# Antibody contacts on ribosomal protein uS19

A glutamate on a short target helix sat in the middle of this site, hydrogen bonded by both antibody chains. The target was small ribosomal subunit protein uS19 from the endosymbiont GvMRE of Glomus versiforme. All structures and binding effects here were computed, not measured.

Target: MTRSSWKLLNVDPELEKKCEEANRAGKVVILETRKRGSVISDKMVGHKFRIHNGKTFFTLEITNEHIGFHFGEFAPTRKVGKHGKAGTH

Starting Fv: VH: EVQLVESGGGLVQPGGSLRLSCAASGFTLSDHFIHWVRQAPGKGLEWVAVILPASDITAYADSVKGRFTISADTSKNTAYLQMNSLRAEDTAVYYCARYKVTGGGSKAYWGQGTLVTVSS VL: DIQMTQSPSSLSASVGDRVTITCRASQDIGNSLAWYQQKPGKAPKLLIYSASSLASGVPSRFSGSGSGTDFTLTISSLQPEDFATYYCQQSLFGRWTFGQGTKVEIK

In silico complex, binder last:
């Protein structure tokens, strides 16, 4: 029971490694990903991600509340409506 | 600069309804997780619900699921908590809250709270 | 459902004391843990986020440590303004769970 089921989720190990290195250095990094189905981990908190949706990048600053969601949930593939004044900037 | 202001609290009988508002200023509410947290008199903090309007994400504590509904009106930069079928144990000060994350640290923003009293 | 258990429920300390508060999660939450301070009649104030990172404007006498299930808040030298109630809080999946609180009182 000590290991969390969320730790079995599909986390990109290269992104996590870069975030861990940045955390040890006390730096904030900006990383890119096209892996919309990969999971946001706790190591990524405080960093920025440019998430590609097939056409453009969406920038997301990671907080604790994003942990466990997929990157694609914050980079929609539809450009109408929710991307306007209210949501994306 | 960043502010959250709760309103809509008051005295209500068991089984009644209230709608709380969380008016945001200094930031665009739809881009952020907005939480409701309550604190019964003399008791600890209890998380109630969360919304991320831009992604249609909501979640509820088990104690309120099915009775409370969180929503947002992005044109008014305001989140809402609709509370139905109220019980005495729902008596509390209700806060709305969010994190702000910066490159050099984080800050949480909490409103001043609004009191809900459920009593006959 | 993640449970957060704080220890102790209350403690008495003198100005200058080193104070340690612990928090245990019912499952592995990584570093998704925050510490809050609350004074009577006021909203909570964030002290520590991501288990060990100091929030903006918080004095350096506050520190956090731990990961996984076991977490500690330390006040290295207690000041008069630090008499308050402290809460831990997990935030996995955008869901918050608070510990029951620890009241730090003047001895």
């Amino acid at each position: 029971m000590t290991r969390s089921s969320w730790k079995l989720l599909n986390v990109d190990p290269e992104l996590e490694k870069k975030c861990e290195e940045a955390n040890r250095a006390g730096k904030v990094v900006i990383l890119e990903t096209r892996k919309r189905g990969s999971v946001i981990s706790d190591k990524m908190v405080g960093h920025k991600f440019r998430i590609h949706n097939g056409k453009t990048f969406f920038t997301l600053e990671i907080t604790n509340e994003h942990i466990g969601f997929h990157f694609g949930e914050f980079a929609p593939t539809r450009k109408v409506g929710k991307h306007g004044k209210a949501g994306t900037h | 600069e960043v502010q959250l202001v709760e309103s809509g609290g008051g005295l209500v009988q068991p089984g009644g309804s209230l709608r709380l508002s969380c008016a945001a200023s200094g930031f665009t509410l739809s881009d952020h997780f907005i939480h409701w947290v309550r604190q019964a008199p003399g008791k600890g903090l209890e998380w109630v619900a969360v919304i991320l309007p831009a992604s249609d994400i909501t979640a509820y504590a088990d104690s309120v699921k099915g009775r409370f509904t969180i929503s947002a009106d992005t044109s008014k930069n305001t989140a809402y908590l609709q509370m139905n079928s109220l019980r005495a144990e729902d008596t509390a000060v209700y806060y709305c809250a969010r994190y702000k994350v910066t490159g050099g640290g984080s800050k949480a923003y909490w409103g001043q709270g609004t009191l809900v009293t459920v009593s006959s | 459902d993640i449970q957060m258990t704080q220890s102790p429920s209350s403690l008495s300390a003198s100005v200058g004391d080193r104070v340690t508060i612990t928090c245990r999660a019912s499952q592995d939450i990584g570093n998704s843990l925050a510490w809050y301070q609350q004074k009577p009649g006021k909203a909570p104030k964030l002290l520590i986020y991501s288990a060990s990172s100091l929030a903006s404007g918080v004095p350096s006498r506050f520190s956090g440590s731990g990961s996984g299930t076991d977490f500690t808040l330390t006040i290295s030298s207690l000041q008069p303004e630090d008499f308050a109630t402290y809460y831990c809080q997990q935030s996995l999946f955008g869901r918050w769970t608070f510990g029951q609180g620890t009241k730090v009182e003047i001895k």

Numbering runs sequentially along each chain. The glutamate, target E65, bonded to heavy H35, light G94 and light W96. Each design was compared with the reference, meaning the best design up to that point.

## Around the E65 helix

The predicted effect of heavy F33->H was much weaker binding. The CDR-H1 phenylalanine had rested against target E65, H66 and F69, and the variant could not be placed reliably. A smaller, more polar ring probably suited that partly aromatic surface poorly.

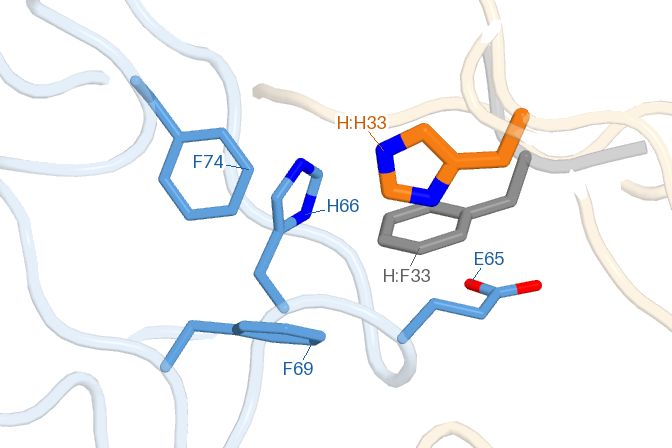
Heavy F33->H overlaid on the earlier pose near target E65, H66, F69 and F74, with the old side chain gray, the new orange and the target blue. The close-ups each come from a single predicted structure, whose polar contacts are dashed; the text goes by what most predictions agree on, which may be fewer bonds.

When light S50->L was introduced, predicted binding improved, and this became the reference. The CDR-L2 serine had grazed target V45 and N64, while leucine grazed only N64. The pose shifted and light G94 lost its backbone bond to target E65, so the contacts did not explain the gain.

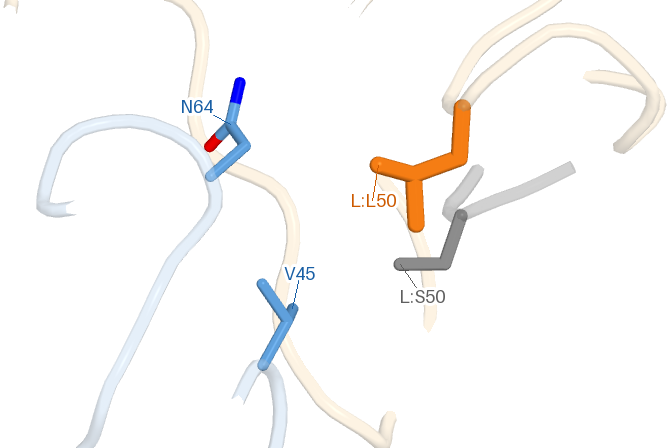
Light S50->L beside target V45 and N64.

Against the reference, heavy Y99->S + heavy K100->E + light S91->D was predicted to bind far more weakly. Y99 had leaned on target N64, with K100 skimming target T63 and S91 skimming N64. No dependable pose emerged. Removing a ring and adding acids near target E61 and E65 could both have hurt.

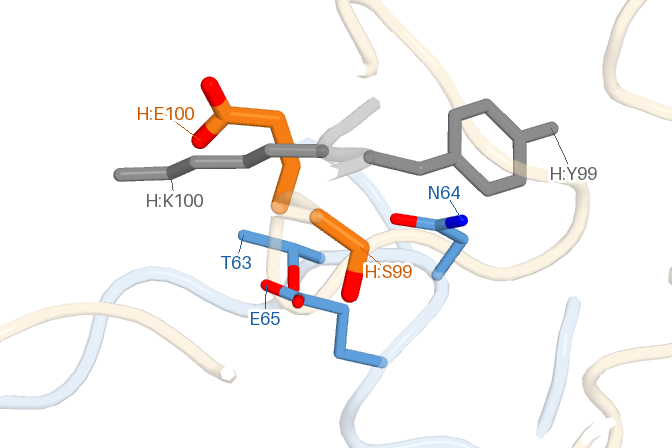
Heavy Y99->S and K100->E overlaid on the earlier pose near target T63, N64 and E65.

## CDR-H2, CDR-L3 and the aromatic patch

Built into the reference, heavy D56->Y + light G94->A sharply loosened modelled binding. D56 had contacted target G81 and H83, and G94 lay close to target E65, I67 and F69. The variant's placement was uncertain. Either new side chain might have lacked room.

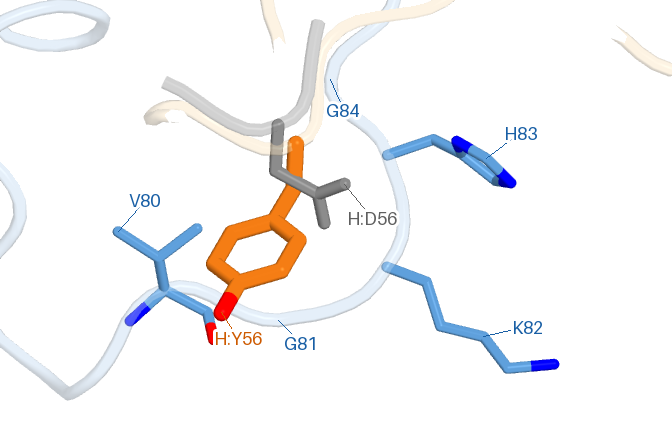
Heavy D56->Y overlaid on the earlier pose along target V80 to G84.

With heavy F33->R, predicted binding was greatly weakened. In this reference the phenylalanine reached target F74 as well as E65, H66 and F69. Arginine gave no trustworthy pose despite the nearby glutamate, suggesting that, as with histidine, polarity was a poor substitute for the phenyl ring.

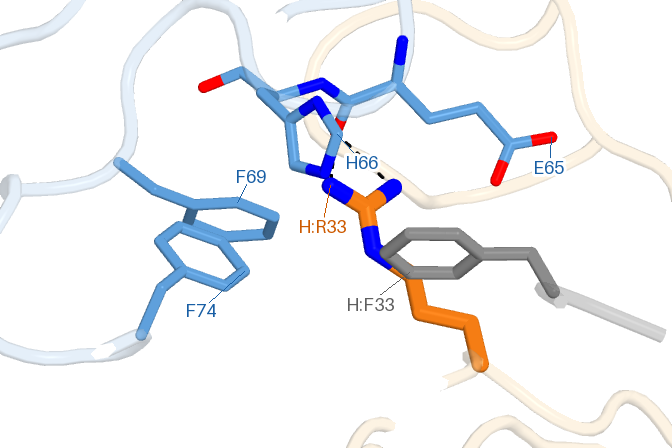
Heavy F33->R among target E65, H66, F69 and F74.

## CDR-L1 and the neighboring heavy loops

The expected effect of heavy Y99->R + light G30->D was a steep fall in binding. Y99 had covered target N64, while G30 brushed target W6 and K7. The new charges might seem to complement target E65 and K7, but no convincing complex formed in which to check that.

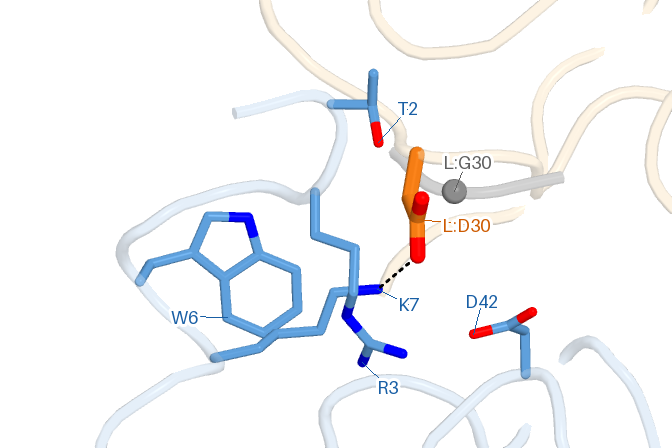
Light G30->D near target R3, W6, K7 and D42.

When heavy F33->L + heavy G103->D + light S32->T went in, computed binding declined severely and the pose was unresolved. G103 and S32 had only skirted target G46 and I67, respectively. Leucine may have failed to cover the aromatic patch as F33 had, though the other changes could also have been responsible.

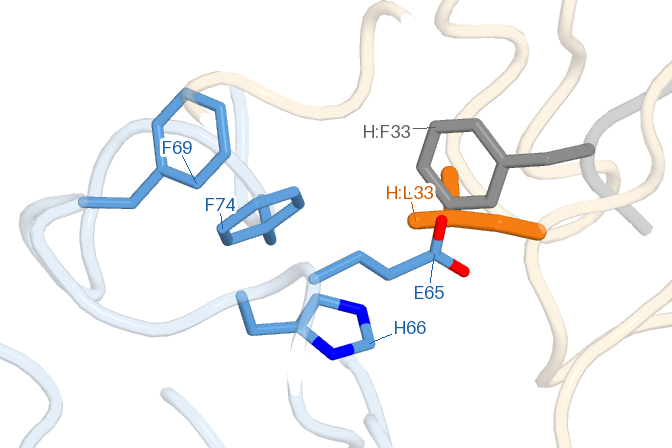
Heavy F33->L facing target E65, H66, F69 and F74.

Compared with the reference, heavy Y99->H + light N31->Y was expected to bind much more weakly. The original residues had touched target N64 and D42, respectively, and the variant had no reliable placement. Tyrosine may have crowded D42, but its effect could not be separated from losing Y99.

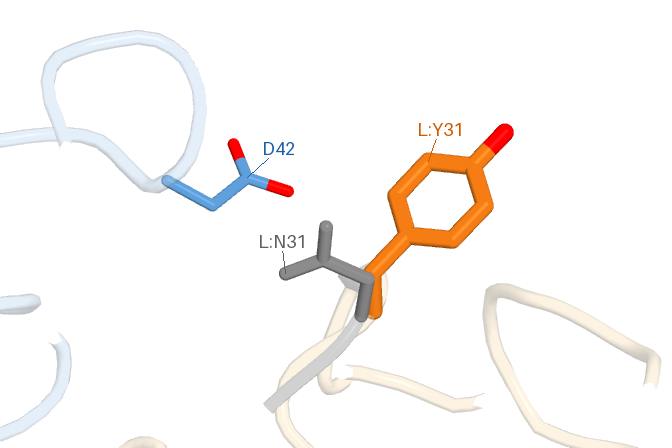
Light N31->Y overlaid on the earlier pose beside target D42.

## The edges of the site

Engineered into the reference, heavy T58->A loosened predicted binding. This CDR-H2 threonine had lain against target H83, whereas alanine made no lasting contact. The shorter side chain presumably gave up useful packing against the target's tail.

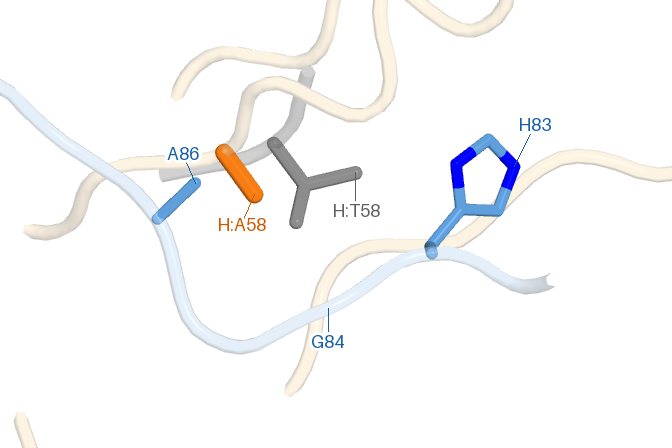
Heavy T58->A near target H83, G84 and A86.

With light N31->S + light F93->K, modelled binding was improved, and both were carried forward. Serine hydrogen bonded to target D42, where asparagine in the reference had merely touched it. In CDR-L3, lysine kept the backbone bond to target I67 and contact with G68, while trading W6 for F69. Either change could have supplied the gain.

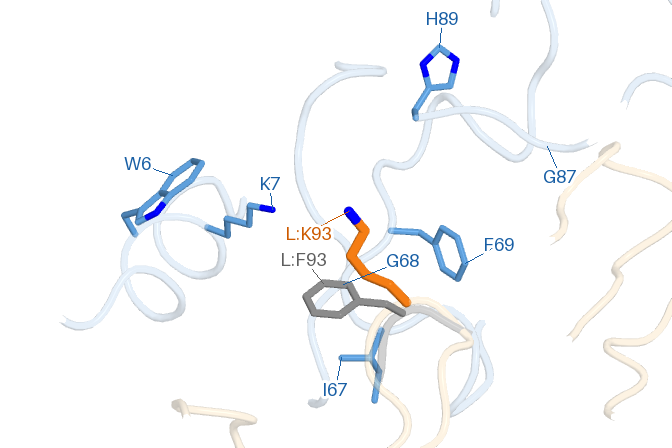
Light F93->K near target W6, I67, G68 and F69.

The predicted effect of heavy L52->E + heavy Y99->L + light D28->T was far weaker binding. The antibody adopted a different pose. Heavy position 52 left target F74 for a salt bridge with R36, heavy 99 moved from target N64 to F69, and light 28 lost its faint contact with target S4 and S5. The new salt bridge apparently could not compensate for the rearrangement.

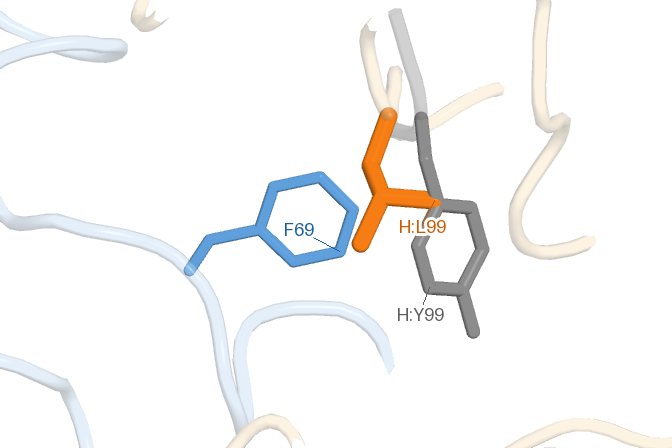
Heavy Y99->L near target F69, with the old binder overlaid on the new pose.

When heavy S55->I + light L92->I was introduced, predicted binding improved, giving a new reference. Heavy I55 kept contact with target F74 and added V80, plausibly a good match for a nonpolar side chain. Light position 92 switched from target I67 to W6. Meanwhile light S32 settled against I67 and heavy L52 lost F74, so the credit could not be assigned to one change.

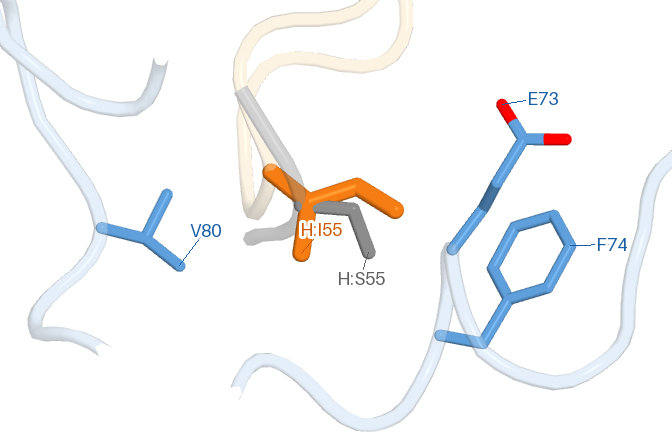
Heavy S55->I beside target E73, F74 and V80.

## CDR-H3 along T63 and N64

Set against the reference, heavy K100->R + heavy V101->T + light Q27->Y was predicted to bind about the same, and was not kept. Arginine retained target T63 and added a salt bridge to E65. Threonine preserved valine's backbone hydrogen bonds to target N64, unsurprisingly since they did not use its side chain. Tyrosine made fuller contact with target S4. These additions brought no net benefit.

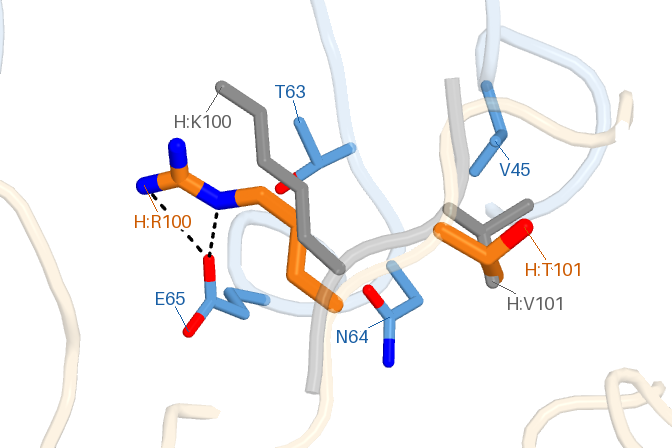
Heavy K100->R and V101->T near target V45, T63, N64 and E65.

Built into the reference, heavy T102->R + light S32->Y greatly loosened computed binding. T102 had grazed target G46, E61 and T63, and arginine formed a salt bridge with E61. Tyrosine extended the serine's contact with target I67 to N64. However, heavy F33 lost target F74, heavy V101 lost a backbone bond to N64, and light S31 lost its bond to D42. The added bulk probably disturbed the surrounding fit.

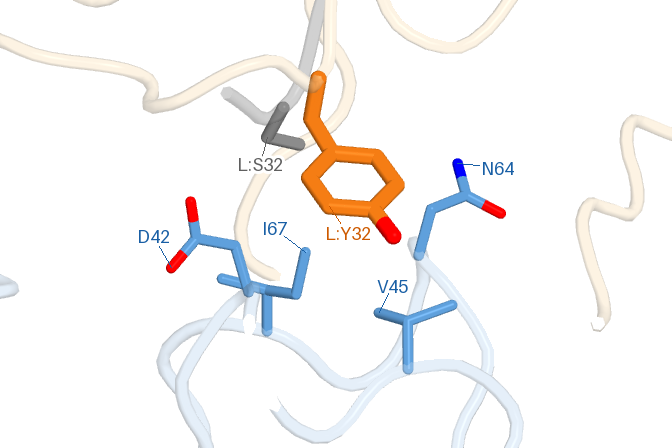
Light S32->Y among target D42, V45, N64 and I67.

With heavy K100->D + heavy S106->L + light S32->V, predicted binding was improved, and all three were kept. Leucine reached target V45, T63 and N64, where serine had made no stable contact, and valine stayed against target I67. Aspartate gave up lysine's contact with target T63 and sat near the like-charged E61.

The pose shifted: heavy F33, L52 and I55 gained target H66, F74 and P76, respectively, while heavy I57 lost F74 and heavy V101 lost its hydrogen bonds to N64. Extra nonpolar packing may have outweighed the repulsion, though no change was tested alone.

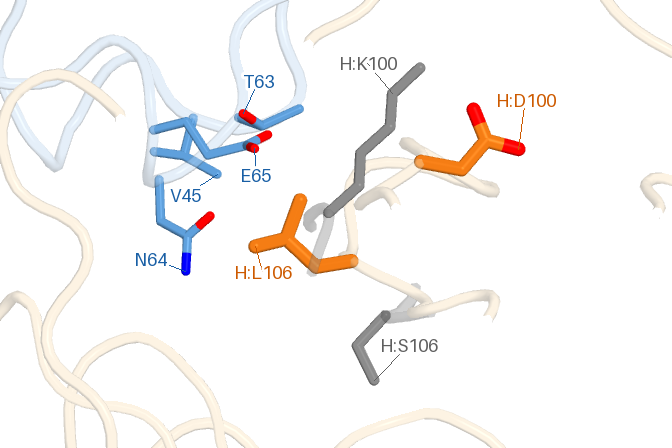
Heavy S106->L and K100->D near target V45, T63, N64 and E65.

## The whole interface

That design was the best overall, with a confidently modelled interface and far stronger predicted binding than the start. It carried heavy S55->I + K100->D + S106->L and light N31->S + S32->V + S50->L + L92->I + F93->K.

Final Fv: VH: EVQLVESGGGLVQPGGSLRLSCAASGFTLSDHFIHWVRQAPGKGLEWVAVILPAIDITAYADSVKGRFTISADTSKNTAYLQMNSLRAEDTAVYYCARYDVTGGGLKAYWGQGTLVTVSS VL: DIQMTQSPSSLSASVGDRVTITCRASQDIGSVLAWYQQKPGKAPKLLIYLASSLASGVPSRFSGSGSGTDFTLTISSLQPEDFATYYCQQSIKGRWTFGQGTKVEIK

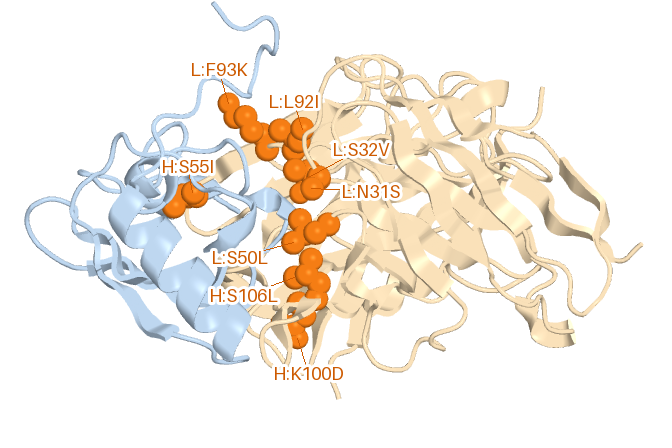
The final complex, with the target pale blue, the antibody pale orange and the changed side chains as orange spheres.

The predictions favored nonpolar cover for target F69, F74 and P76, supplied by phenylalanine at heavy 33 and aliphatic residues at heavy 52, 55 and 57. Target V45 was met by leucines at heavy 106 and light 50, and target I67 by a compact valine at light 32. Heavy Y99 lay over target T63 to E65, and every design replacing it fared much worse, although always alongside other changes.

The favored polar contacts were neutral hydrogen bonds: heavy H35 to target E65, light S31 to D42, light S91 to N64, and the backbone of light K93 and G94 to E65 and I67. The predictions argued against replacing heavy F33 or trimming heavy T58, and more tentatively against large rings at light 31 and 32. They also gave no reason to chase salt bridges, since no design that gained one was predicted to beat its reference.